Swapping side chains on a minibinder against a Capnocytophaga cyclic nucleotide-binding domain protein

The binder covers a surface of this Capnocytophaga cyclic nucleotide-binding domain-containing protein made of a long helix, parts of shorter helices and neighbouring strands. The binder itself is a pair of helices. All structures and effects on binding here come from computation, not experiment.

Target: MLLNYFSSLTPLTEKESALIDSLFVERTFRKRETLWQEGDPCKYFYFVEEGCLKLYKVDDKGGEHIFQFATENHWLTDMRSFQEKTPSLLTAEALEETSTRAITLENLNRLYEEIPALNLVFRKLSERNQQVLQDRILELLSGSAQDCYVSFSKHYPQLIHRLPQTQIAAFLGITPEFFSKMKAQLLRQ

Starting binder: MDIDDDSPEEILEAFEEMQAEFQDAYDNSDGTDGYFEAEVKFMEILYDALKKNRDRFRRRFRR

Modelled complex:
């Protein structure tokens, strides 16, 4: 799964593929198990092979704010904590049984040195992530909840029927009750 | 950038400028630091937007 992700984006030799495979470790998580908790450093950049993760923060009133989901062929980390080796302000949790391949910053930097083509791969990943974040911020600030849900449906079509409604509502920044009403209105259209 | 006061067009323009700055940083570095810093900044802005959005709907639908 991981090697297919890279080879679909750049040609790899057998030696390069073996290096990638050796530097990524398997990390598996049960449903509701945390990858890390707020206050702990995030030590890995995770690639999801099967399952689903969420990245979130609980505010001082107990409200859950979901920043991102990551499912098959997606990546997840707290980039500041990962890069700077500082405590994370976020929590990562498995929403179902999840298998990942995970890499440390040190080993990721080794991959960049040994396989220069991977710099372009991760640059394009970062550009895509920034575009997704930008779109989401604009929708939250200036769009309706309906616009946000339509956008979620387009970006995460595999998750619409896979996730609990309360998790989708938290991602959209609305209550489950409002989400239910909004969906009923959209279905009439 | 002031997410409370700016129009959607002004916010989008600010994001495009930020992306260009980080692209330049990436092109002039070993290929990692500029994009990671951009992602950190976007995540902070996202959190503020999520709080604002939830507080708005929470007040209207708590009754």

Each mutant is compared with the incumbent, the best design so far. Swaps always refer to the binder.

The first mutant, V40->D with R54->Y, is predicted to bind about as well as the start. In the second helix, D40 gives up packing on target M79 and forms a salt bridge with R80, but sits near the like-charged D78. Y54 trades a salt bridge with target D59 for packing around H65 and I174. Gains and losses may cancel.

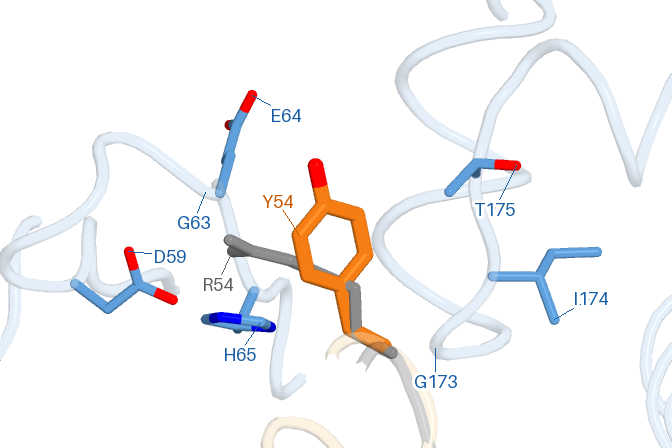
R54->Y with target D59, H65 and I174; in close-ups the old side chain is gray, the new one orange and the target blue. Only one of the repeated predictions is pictured each time, with dashes for its possible hydrogen bonds; the text follows the consensus of the predictions, so the two can differ.

D30->W, D33->S, L50->I and F57->W together leave predicted affinity about level. W30, in the connecting loop, packs on target P116 and N119, while S33 only grazes Q83. I50 exchanges target L140 for F67, and W57 leaves F178 for S144 and A145. The larger rings bring no evident net benefit, and the start remains the incumbent.

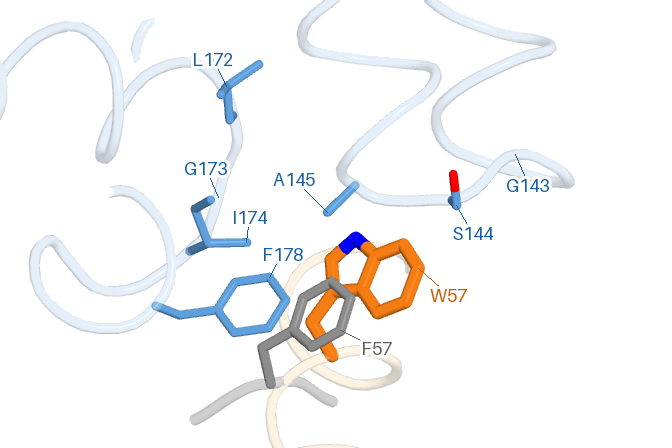
F57->W with target S144, A145, I174 and F178.

S29->D with K52->Y is expected to enhance affinity greatly. Loop residue S29 had no stable partner, whereas D29 forms a salt bridge with target R123. K52 only brushed target L141, and Y52 packs against it. Pairing a charge and covering a leucine are both plausible gains, though their shares cannot be separated. Both swaps carry forward.

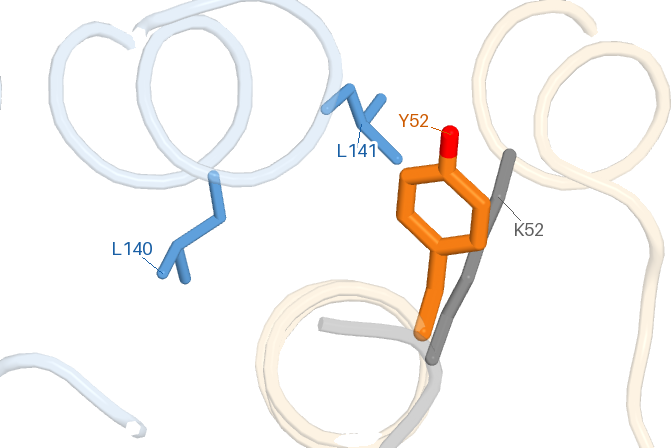
K52->Y with target L140 and L141.

A38->Y, V40->T, F42->V and R54->H are expected to hurt badly as a set. Y38 adds a hydrogen bond to target Q134, and H54 moves from the E64 backbone to H65 and G173. However, T40 loses target M79, and V42 keeps L133 but no longer reaches Q134 or I137. Lost hydrophobic packing may outweigh the additions.

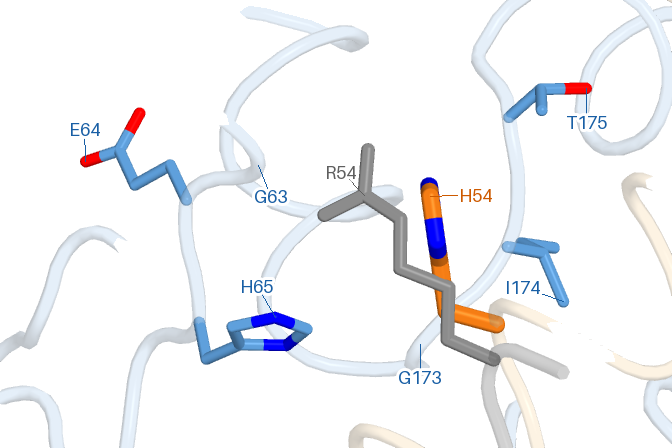
R54->H with target E64, H65 and G173.

With A49->L and R63->Q, the binder is predicted to bind far worse. L49 adds target I137 to the alanine's contacts with L140 and L141, but binder Y52 and N53 lose their packing on those leucines. Perhaps the larger side chain crowds its neighbours. Tail position 63 has no steady contact either way, although its swap cannot be ruled out.

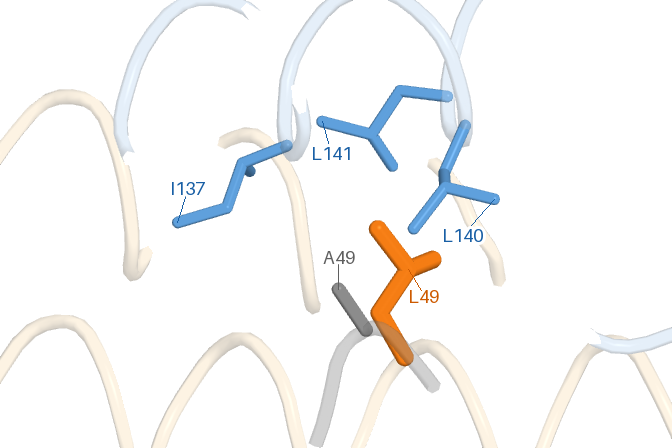
A49->L with target I137, L140 and L141.

Y26->Q plus L50->M is expected to help. Y26, in the first helix, scarcely met target E127, and Q26 has no steady partner in this model. M50 keeps target H65 and F67 and reaches I66 in place of L140, so flexible methionine may fit the strand better. This pair joins the incumbent.

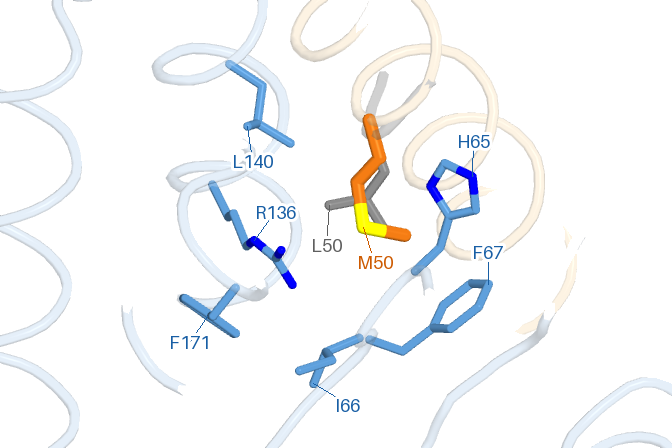
L50->M with target H65, I66, F67 and L140.

M43->H with Y47->L is expected to reduce affinity. H43 still packs on target F67 and L133, and L47 on K57, H65 and F67, while binder E39 loses target M79. These contacts explain little, though polar histidine may suit the greasy site less well than methionine.

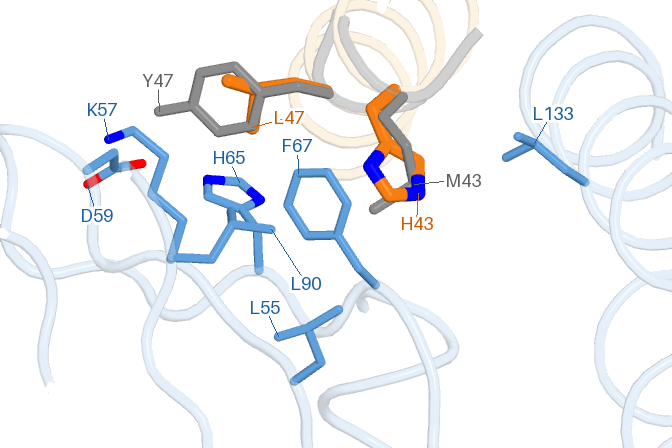
Y47->L and M43->H with target K57, H65, F67 and L133.

I11->F with F15->N is predicted to bind much worse. In the first helix, F11 loses the isoleucine's contact with target L141. N15 abandons target Q134, I137 and L138 and hydrogen bonds to the L141 backbone. Binder M18 and Q19 also arrive at that leucine, suggesting that the helix slips once its hydrophobic anchors change.

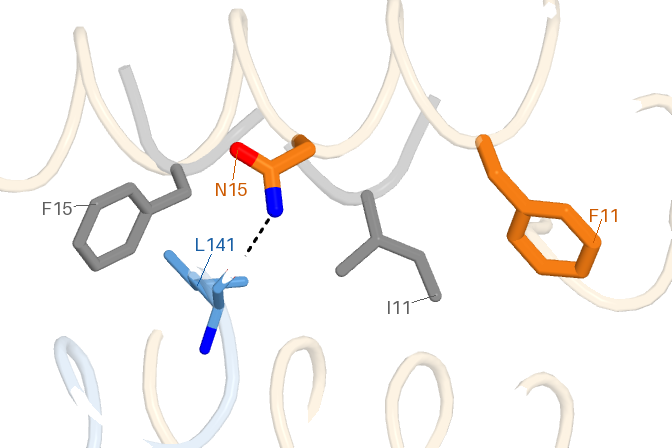
F15->N and I11->F with target L141, the old binder laid onto the new pose.

F15->M and Y47->E make little difference to predicted binding, so the incumbent stays. M15 keeps the phenylalanine's packing on target Q134, I137 and L138, suggesting that a sizeable hydrophobe suffices without a ring. E47 loses target H65 but keeps F67 and forms a salt bridge with K57, which may compensate.

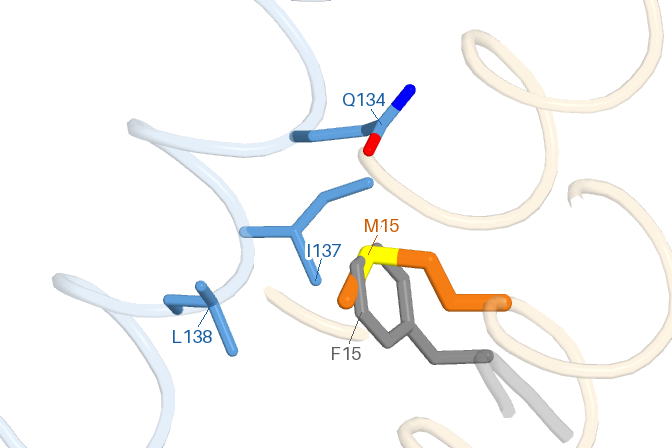
F15->M with target Q134, I137 and L138.

The mutant carrying F36->N, V40->I, N53->H and R56->Q is predicted to bind better. N36 retains target M79 and Q83. I40 packs on target M79 and R80, where the incumbent's valine reached only R80. H53 keeps target L140 and the hydrogen bond to the L172 backbone, and adds packing on G173. Q56 drops the arginine's hydrogen bonds to the target backbone at L140 and G143. Fuller packing may be the gain, but no swap is isolated. All four are kept.

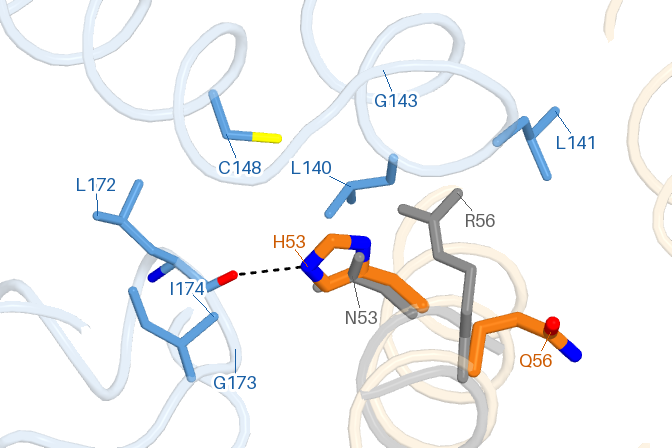
N53->H and R56->Q with target L140, G143, L172 and G173.

I11->V with M43->E is expected to hurt. V11 still packs on target L141. E43 keeps target L133 but loses F67 and lies near D78. Putting a carboxylate between hydrophobic groups and beside another acid is a likely cost.

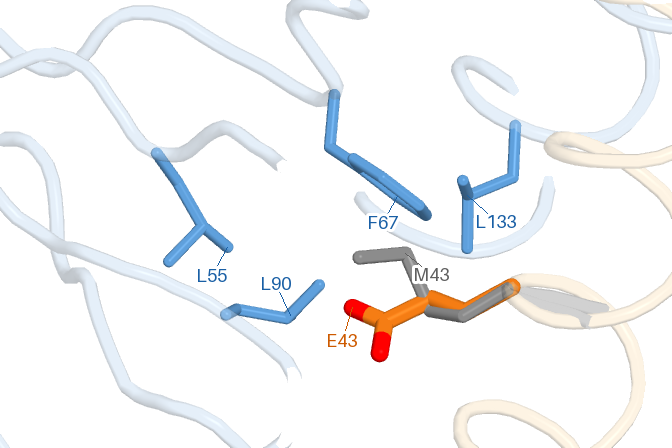
M43->E with target L55, F67, L90 and L133.

Combining I11->K, L46->I, Y47->M and A49->E is expected to reduce affinity sharply. No reliable bound arrangement emerges, so the new contacts are unknown. Previously, L46 packed on target F67, L133, R136 and I137, and Y47 on the strands. I11 and A49 both met target L141, where charged replacements would plausibly fit poorly.

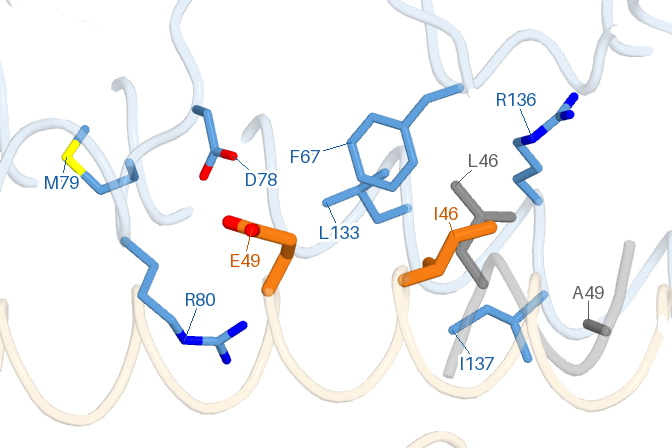
L46->I and A49->E with target F67, L133, R136 and I137.

A38->T with R63->Q is predicted to bind far worse. Here too the model cannot place the binder with confidence. A38 only grazed target Q130 and R63 had no steady partner, so the old contacts do not explain it. Threonine is less comfortable in a helix than alanine, but R63->Q has now appeared in two heavy losses and remains a suspect.

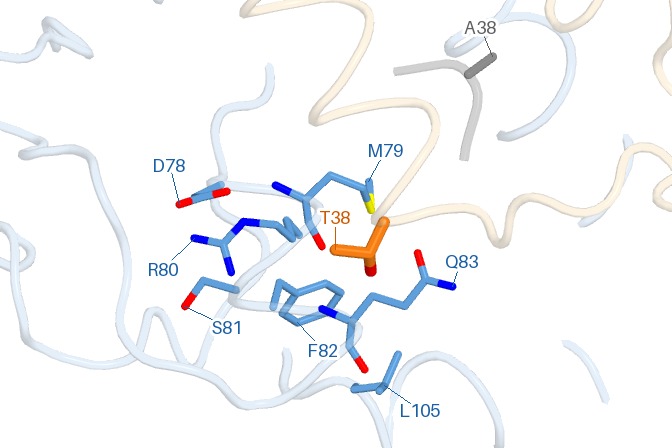
A38->T with target M79, R80 and Q83, the mutant laid onto the earlier design's pose.

F22->A with I45->V is expected to reduce affinity. A22 loses the ring's packing on target E127 and Q130, and the hydrogen bond from binder Q26 to target E127, present in the incumbent, disappears. V45 still meets target I137. Both swaps remove bulk, probably leaving the long helix less well covered.

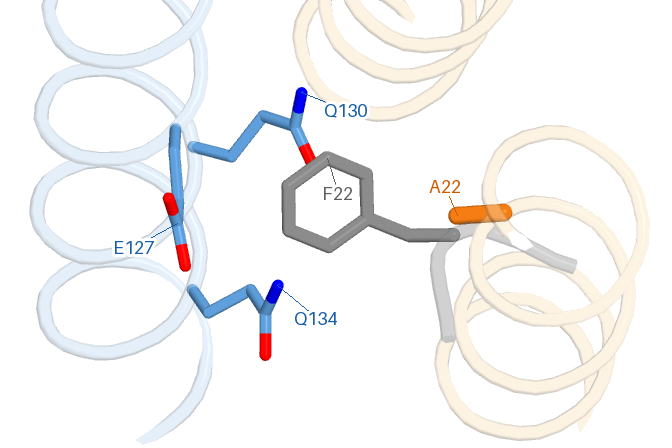
F22->A with target E127, Q130 and Q134.

For A38->G with I40->E, the prediction is weaker binding. G38, like alanine, hardly reaches target Q130, but may loosen the helix. E40 keeps target R80, loses M79 and sits near the like-charged E84. Binder Y35 also shifts off target R123. Since the earlier mutant with D40 came out level, negative charge alone is an incomplete explanation.

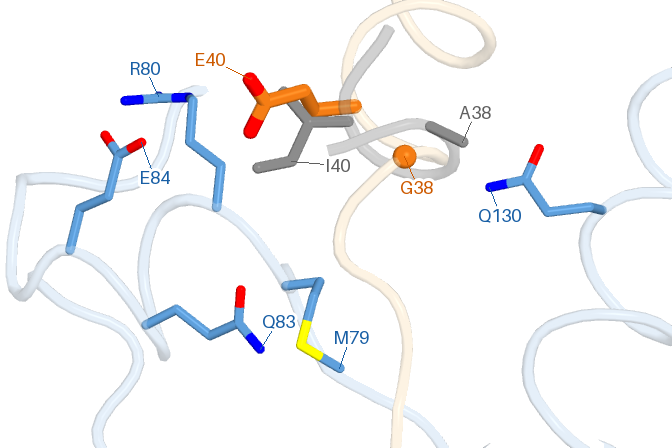
I40->E and A38->G with target M79, R80, E84 and Q130.

I45->F with K51->S is expected to hurt greatly. F45 packs on target I137 as isoleucine did, and position 51 only skims target H65 before and after. Binder F22 and Q26 both lose target E127. The ring might disturb how the binder's helices sit together, but the contacts hardly account for so large a drop.

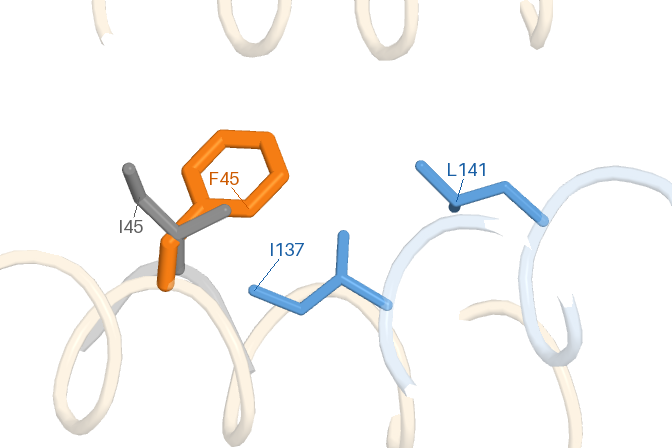
I45->F with target I137 and L141.

I11->L, E37->D, M43->E and F61->Q give a mutant predicted to bind worse. L11 keeps target L141, and position 37 has no steady partner either way. E43 loses both target F67 and L133 and again approaches D78, while Q61 retains little of the ring's contact with F178. Lost packing and repulsion could both contribute.

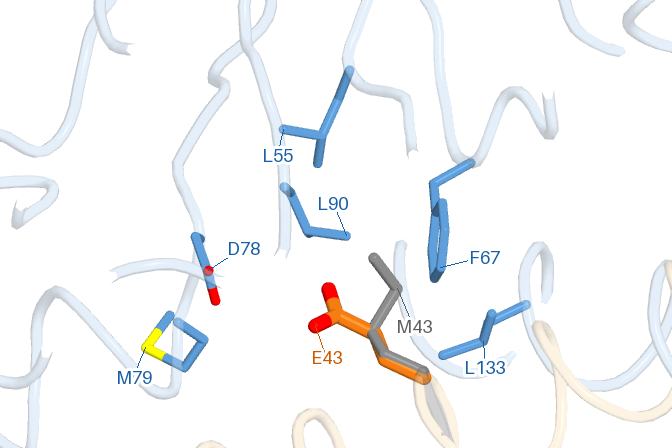
M43->E with target F67, D78 and L133.

The best design overall carries Y26->Q, S29->D, F36->N, V40->I, L50->M, K52->Y, N53->H and R56->Q. It is predicted to bind far better than the start, with a confidently modelled interface.

Final binder: MDIDDDSPEEILEAFEEMQAEFQDAQDNDDGTDGYNEAEIKFMEILYDAMKYHRDQFRRRFRR

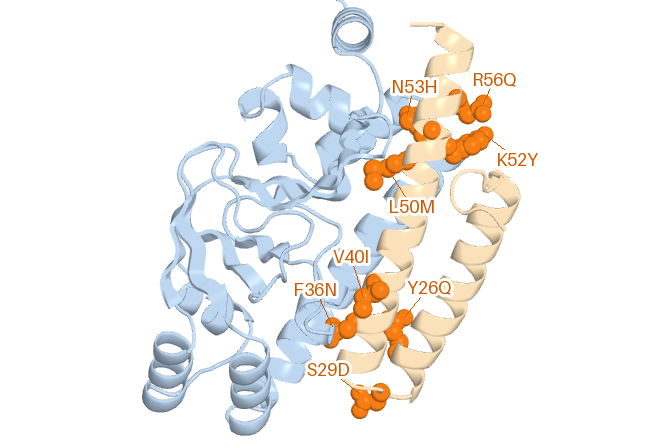
The final complex, target pale blue and binder pale orange, with side chains that differ from the start as orange spheres.

The predictions favor hydrophobic coverage of target F67, L133, I137, L140 and L141, supplied by binder I11, F42, M43, I45, L46, A49, M50 and Y52, plus phenylalanine or methionine at 15. Around that core, they favor D29 opposite target R123, F22 and Y35 against E127, I40 on M79, H53 by the L172 backbone, and F57 and F61 on F178. Binder position 47 appears to accept tyrosine or glutamate beside target K57.

They disfavor polar or acidic residues at binder 43, asparagine at 15, smaller side chains at 22 and 42, resizing 45, and replacing I11, R63 or the alanines at 38 and 49. Every swap came with others, so these preferences are inferences from combinations.